Side-chain swaps in a minibinder against Barstar

The target is Barstar (barnase inhibitor) from Corynebacterium.

Target sequence: MSVGRAYVAFDLDQVPHGDIQDFLHWFDLAAEFDDDSGTTTPELTRWYEALRAQYQPTPGWDGTKYFVARDFVWARISDAAAEDTARQLARELGVGFYITGDSTIKVELPDGTVIA

Starting binder sequence: SKEKEEYEAFMDKAWSIYLVYIKEAFKERGIPVDAYNISRAKQRFAIKYYDAVLAEFERLKALQ

The predicted pose of the binder on its target:
Amino acid sequence: MSVGRAYVAFDLDQVPHGDIQDFLHWFDLAAEFDDDSGTTTPELTRWYEALRAQYQPTPGWDGTKYFVARDFVWARISDAAAEDTARQLARELGVGFYITGDSTIKVELPDGTVIA
Amino acid sequence: SKEKEEYEAFMDKAWSIYLVYIKEAFKERGIPVDAYNISRAKQRFAIKYYDAVLAEFERLKALQ
């Protein structure tokens, strides 16, 4: 049984994050329809590449997977230890952080601000 | 394992239901219904719905 949750790093300039409901509305549409172009911001690219180097994609429904879109990267990582790594990387790289599937709905900004 | 095989079959079923929806959503938005877009939709589905489908699988299994 997988214990992994999905982690979202997002571009603060393009993604509404001043109000949690505006963020969630944006994410509902992004999560459904945005294209996995493989091209994103330099900071999100670094977040993705650092995570992918440590938690490589694996096959199967329960495998580690990445979705790289223009304004965000979405990562389902089978190893639960990845959460702290993904959070810390987002802080260091100056991008927003969100966890899908968490019962606690919040966005964490790199300056330590929590939008809930 | 046998439980993993059952779960994967359950995920396949959930995906096939979602696929009906996403094909219509693509048509409404002018997105081509092709192998590339379906493959990317499957990736998003797996990321977005894995925990929810797993929770439903576990709930149904506990009722047996």

All structures here are predicted, and each effect on binding is computed from those models rather than measured.

Trial 1 takes the starting binder as the reference and swaps arginine 29 to asparagine and glutamine 43 to glycine. Predicted affinity falls. In the reference, Arg29 on helix 1 rests against target Phe33, while Gln43 on helix 2 touches target Phe67 and hydrogen-bonds to the Tyr66 backbone. The variant cannot be placed reliably, so lost reach at either position is only a possible cause.

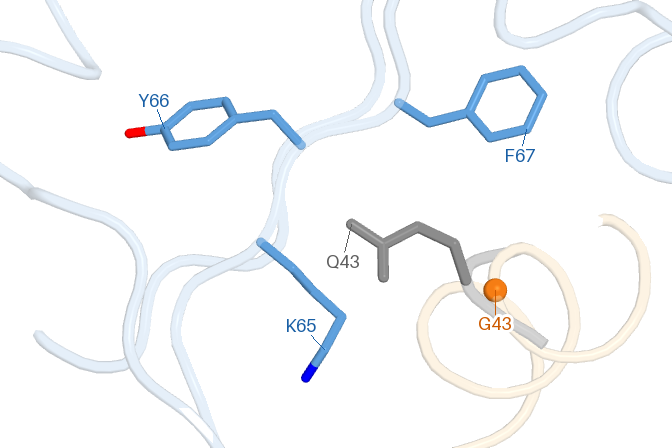
Glutamine 43 to glycine near target Lys65, Tyr66 and Phe67, with the old side chain gray, the new residue orange and the target blue. Only one of the repeated predictions is pictured each time, with dashes for its possible hydrogen bonds; some don't hold up in repeat predictions, and the text doesn't count them.

Trial 2 swaps aspartate 12 to isoleucine and tryptophan 15 to tyrosine, both on helix 1. The design ranks worse. Asp12 hydrogen-bonds to target Trp61, and Trp15 lies against the same loop residue. Isoleucine cannot make that bond and tyrosine offers a smaller ring, but the new arrangement is too uncertain to show which matters.

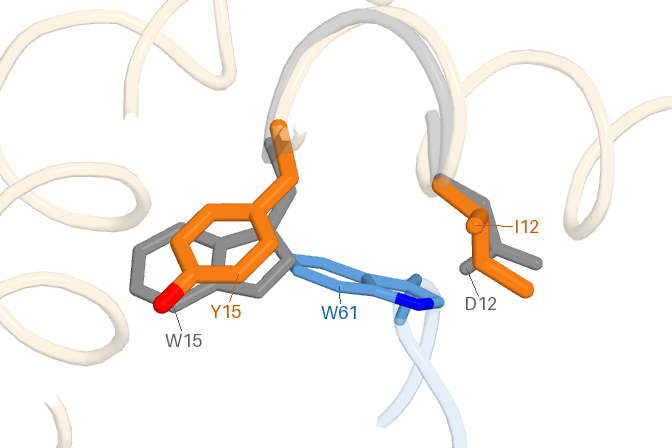
Aspartate 12 to isoleucine and tryptophan 15 to tyrosine beside target Trp61.

In trial 3, glutamate 8 to methionine comes with arginine 44 to histidine, and the modelled interaction gets weaker. Glu8 on helix 1 touches target Trp61. Arg44 on helix 2 contacts target Phe67 and hydrogen-bonds to the backbone of Glu32 and Asp34. Histidine may be too short for those bonds, though no dependable complex emerges to check.

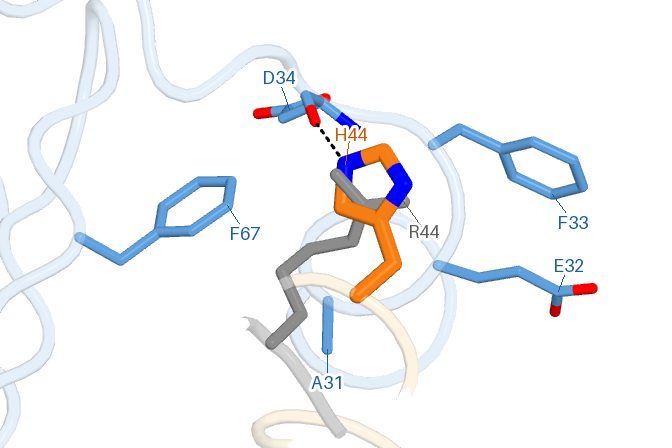
Arginine 44 to histidine near target Glu32, Asp34 and Phe67.

Trial 4 pairs arginine 29 to phenylalanine with lysine 42 to tyrosine. The variant is expected to be a weaker binder. Rigid rings replace the flexible chains that meet target Phe33 and Trp61, respectively. They may fit poorly, but the binder's position is unresolved.

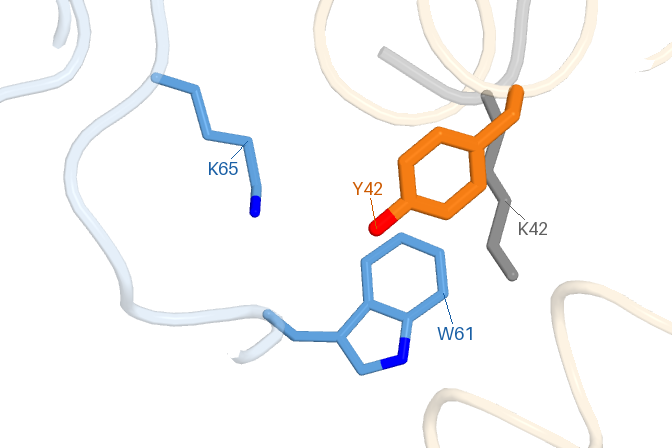
Lysine 42 to tyrosine near target Trp61 and Lys65.

Trial 5, lysine 42 to glutamate alone, is predicted to diminish binding. Lys42 on helix 2 lies along target Trp61, whose neighbour is Asp62. An added negative charge may be unwelcome near that loop, although the model gives no trustworthy placement.

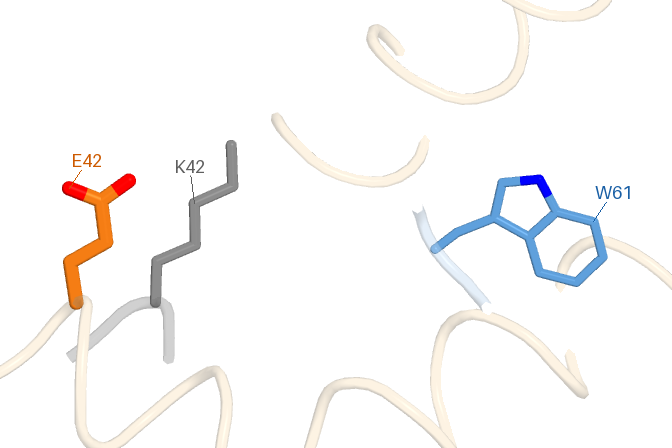
Lysine 42 to glutamate beside target Trp61.

Trial 6 swaps isoleucine 22 to glutamate and arginine 29 to glutamate on helix 1. Predicted affinity falls. Ile22 grazes target Glu32 and Phe33, and Arg29 leans on Phe33. The new contacts are uncertain, but repulsion from this acidic stretch of the target is plausible.

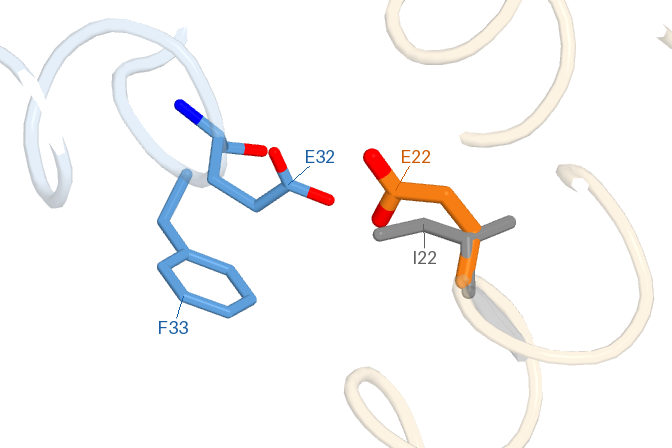
Isoleucine 22 to glutamate, overlaid on the reference pose, near target Glu32 and Phe33.

Trial 7 combines lysine 4 to arginine with methionine 11 to arginine, and ranks worse. On helix 1, Lys4 forms a salt bridge with target Asp62 and Met11 sits against target Trp61. The first swap keeps its charge, while the second puts a charge into a hydrophobic contact. Neither can be singled out, and the variant has no clear binding position.

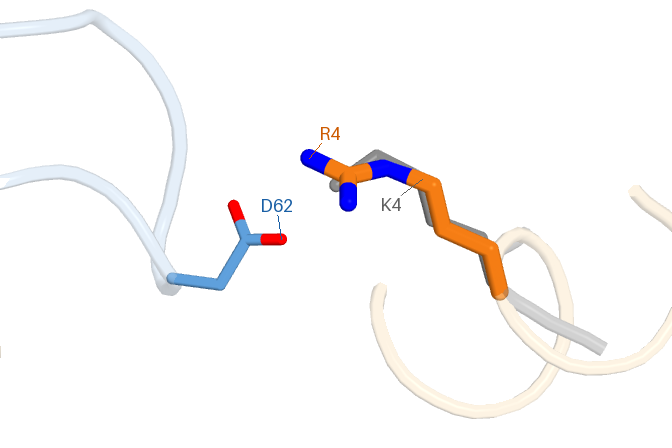
Lysine 4 to arginine, overlaid on the reference pose, near target Asp62.

Trial 8 swaps glutamate 8 to serine and alanine 46 to serine. Predicted affinity is about unchanged. Ser8 removes a negative charge near target Asp62 but only brushes Trp61. On helix 2, Ser46 trades alanine's packing against target Trp61 and Lys65 for faint contact with Trp61 and Trp74, while binder Lys48 gains target Ala31. Gains and losses may cancel, and neither swap is kept.

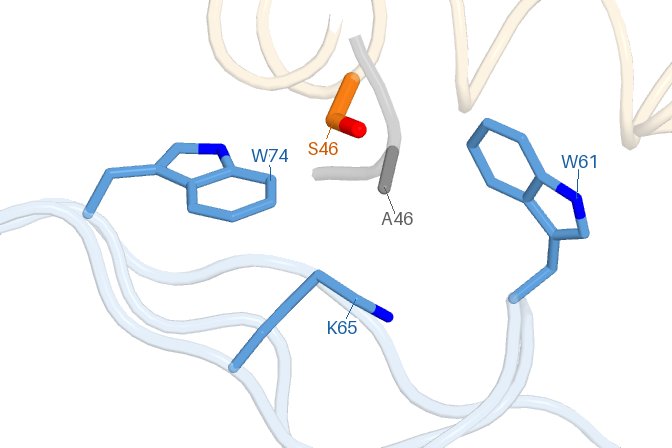
Alanine 46 to serine among target Trp61, Lys65 and Trp74.

In trial 9, arginine 29 to tryptophan, the modelled interaction gets weaker. Whether the ring takes over the contact with target Phe33 is unknown, because the complex is poorly defined. Every variant lacking Arg29 has fared worse, which suggests that its flexible, positive side chain suits these acidic surroundings, though only this trial isolates it.

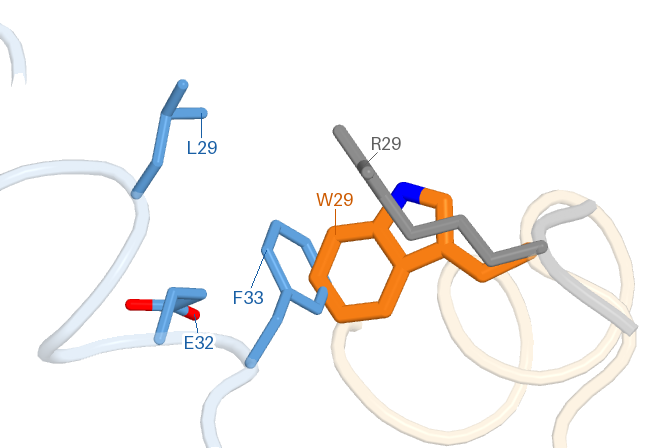
Arginine 29 to tryptophan, overlaid on the reference pose, near target Leu29, Glu32 and Phe33.

Trial 10, still on the starting binder, swaps tyrosine 7 to phenylalanine. Predicted affinity rises. Tyr7 on helix 1 has no consistent partner, whereas Phe7 settles against target Met1. Removing the hydroxyl probably makes the ring a better match for that nonpolar side chain. This design becomes the reference.

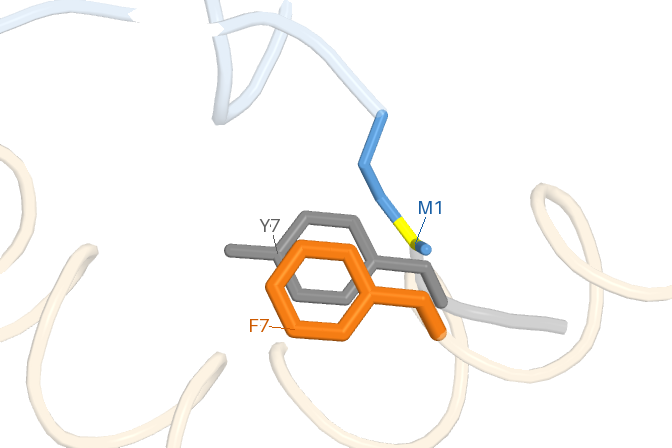
Tyrosine 7 to phenylalanine beside target Met1.

Trial 11 swaps lysine 4 to alanine and glutamine 43 to leucine, a pair predicted to boost binding. Ala4 gives up the salt bridge to target Asp62. Leu43 loses the bond to the target's Tyr66 backbone, keeps Lys65 and Phe67, and adds Trp74, an aromatic setting that plausibly suits leucine. The binder shifts: its Glu8 and Asp51 gain hydrogen bonds to the backbone of target Trp61 and Gly101, while its Tyr18 and Ala25 leave target Glu32 and Phe33. Both swaps enter the reference, their separate effects unknown.

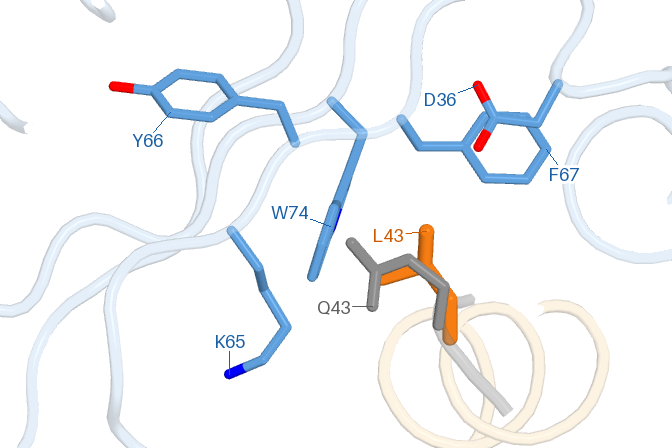
Glutamine 43 to leucine among target Lys65, Tyr66, Phe67 and Trp74.

Trial 12 swaps methionine 11 to tyrosine and tryptophan 15 to leucine. The design ranks far worse. Tyr11 still meets target Trp61 and binder Phe7 now reaches it, but Leu15 loses touch. The hydrogen bonds from binder Glu8 and Asp12 to Trp61 also disappear, suggesting that the whole cluster depends on a close fit around the ring.

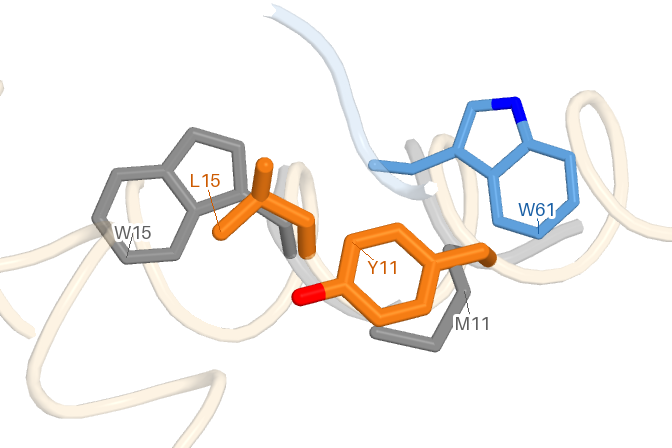
Methionine 11 to tyrosine and tryptophan 15 to leucine around target Trp61.

Trial 13, glutamate 3 to aspartate with lysine 42 to isoleucine, ranks about the same. The shorter Asp3 on helix 1 loses a backbone hydrogen bond and most of its contact with target Met1. Ile42 keeps the contact with target Trp61, so a positive charge seems dispensable there. Binder Tyr50 gains a bond to the Trp61 backbone, perhaps compensating. The reference stays.

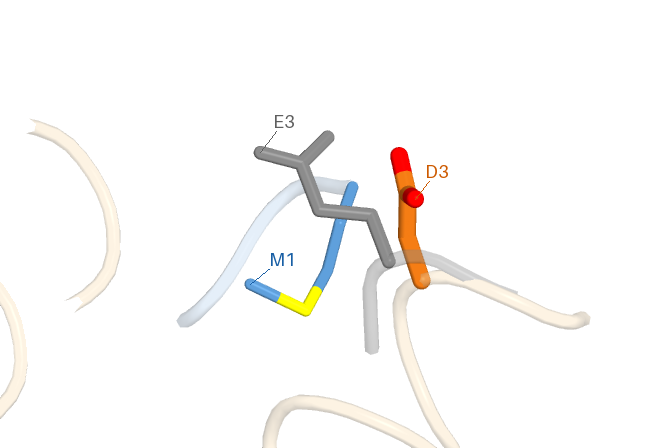
Glutamate 3 to aspartate beside target Met1.

Trial 14 swaps aspartate 12 to asparagine and tyrosine 36 to arginine. The result is expected to be a stronger binder. Asn12 keeps the hydrogen bond to target Trp61, and position 36 on helix 2 has no lasting contact before or after, so the contacts do not explain the gain. A more positive binder may simply suit this acidic target. Both swaps are carried forward.

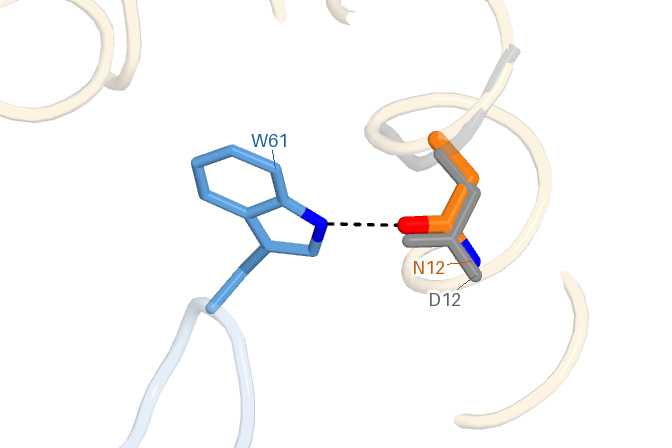
Aspartate 12 to asparagine beside target Trp61.

Trial 15 swaps arginine 44 to isoleucine and isoleucine 47 to valine on helix 2. The modelled interaction gets much weaker. Ile44 touches target Ala31, Phe67 and Trp74 but cannot replace arginine's hydrogen bonds to the backbone of Ala31, Glu32 and Asp34. Val47 keeps target Trp74 but exchanges Phe27, Ala31 and Phe67 for Lys65 and Arg76. The binder moves, gaining contacts at target Glu32 and Phe33 while its Glu8 lets go of Trp61. Lost bonds and reduced hydrophobic filling may both contribute.

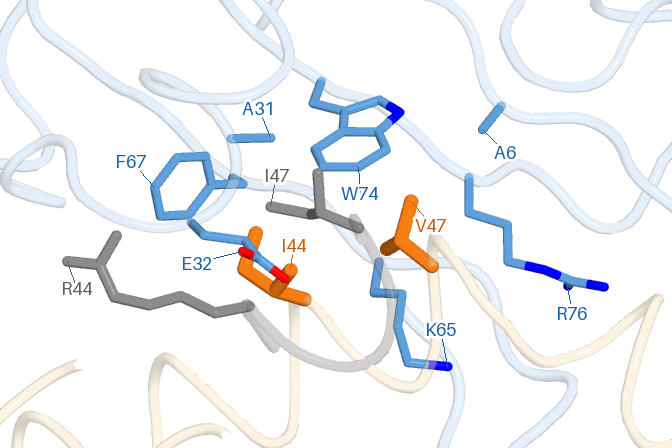
Arginine 44 to isoleucine and isoleucine 47 to valine near target Ala31, Glu32, Lys65, Phe67, Trp74 and Arg76.

Trial 16, isoleucine 22 to lysine, leaves predicted affinity roughly level. Lys22 makes a salt bridge to target Glu32 from a previously idle position. Binder Arg44 gains packing against Glu32 as Lys48 loses it, so the three may be sharing one partner for little net benefit. The reference is unchanged.

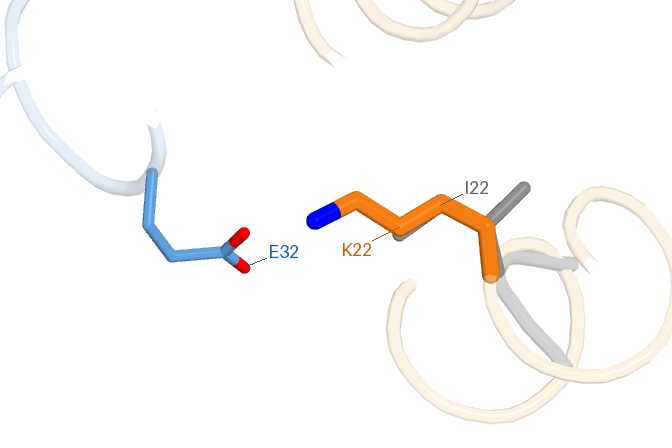
Isoleucine 22 to lysine beside target Glu32.

Trial 17 swaps arginine 40 to proline and leucine 43 to phenylalanine. Predicted affinity falls sharply. Proline removes Arg40's salt bridge with target Asp35 and may distort helix 2, while phenylalanine may crowd leucine's site against target Lys65, Phe67 and Trp74. No credible docking is found, and either swap could be responsible.

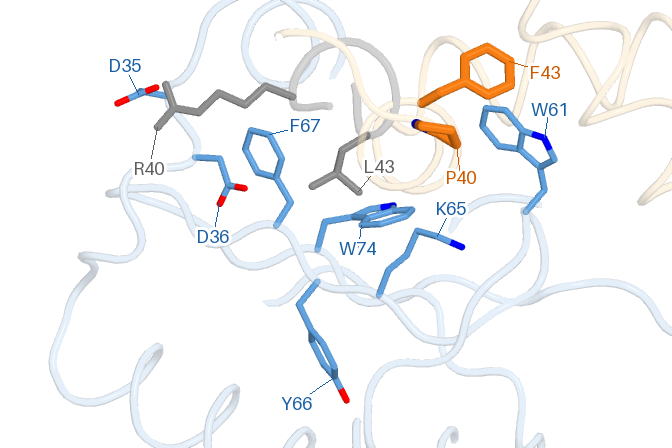
Arginine 40 to proline and leucine 43 to phenylalanine, overlaid on the reference pose, near target Asp35, Lys65, Phe67 and Trp74.

In trial 18, glutamate 3 to isoleucine, the modelled interaction holds about steady. Either side chain lies against target Met1, suggesting a tolerant position, although binder Arg44 loses its contact with target Phe67. The swap is not kept.

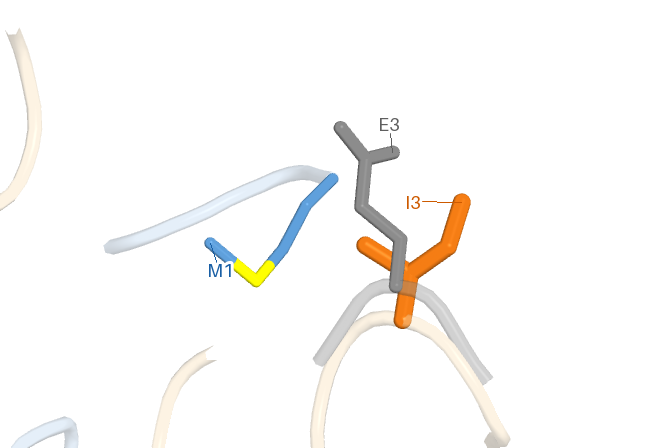
Glutamate 3 to isoleucine beside target Met1.

Trial 19 combines isoleucine 22 to lysine with glutamate 58 to arginine. The design ranks better and becomes the reference. Lys22 again bridges to target Glu32, and Arg58 on helix 2 skims target Val3, where glutamate had no regular contact. Binder Phe7 gains target Val3 and Trp61, and binder Arg44 gains packing against Glu32, while binder Ala46 leaves Trp61. Since Lys22 alone made little difference, Arg58 appears to help, by itself or in combination, perhaps through its charge.

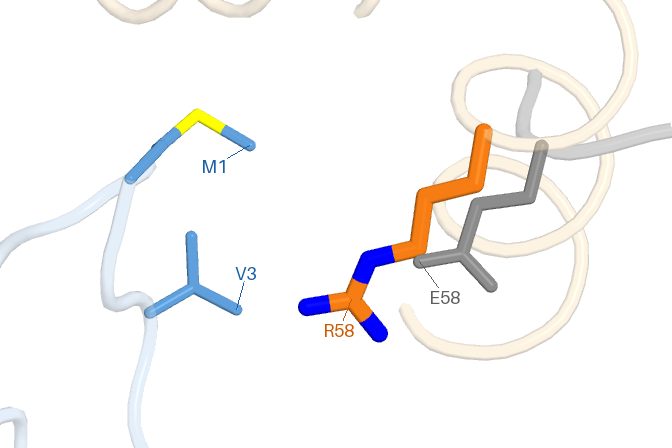
Glutamate 58 to arginine near target Met1 and Val3.

The best design is that of trial 19, which ranks far better than the start and has a confidently predicted interface. Its new residues are Ala4, Phe7, Asn12, Lys22, Arg36, Leu43 and Arg58.

Final sequence: SKEAEEFEAFMNKAWSIYLVYKKEAFKERGIPVDARNISRAKLRFAIKYYDAVLAEFRRLKALQ

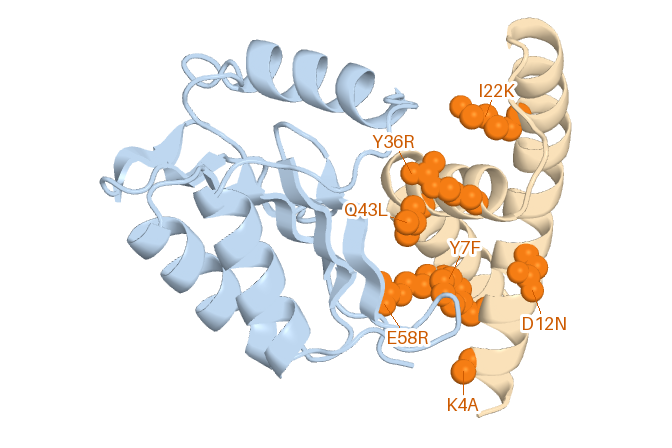
The final complex, with the target pale blue, the binder pale orange and side chains that differ from the start as orange spheres.

The predictions favor a binder that encloses target Trp61 with Phe7, Met11, Trp15, Phe45 and Tyr50, backed by hydrogen bonds from Glu8 and Asn12. They favor aliphatic Leu43 and Ile47 on the target's Phe67 and Trp74 patch, and a nonpolar ring at binder position 7 against target Met1. Around acidic target Glu32 they favor long, positive side chains: Lys22 and Lys48 for salt bridges, and Arg44 to reach the nearby backbone. Binder Asp51 pairs with target Arg76, though no trial tests it.

The predictions argue against glutamate at binder position 42 and tryptophan at 29. The largest predicted losses come from paired swaps, and warn against reshaping positions 11 and 15, shortening 44 and 47, or combining a proline at 40 with a bulky ring at 43.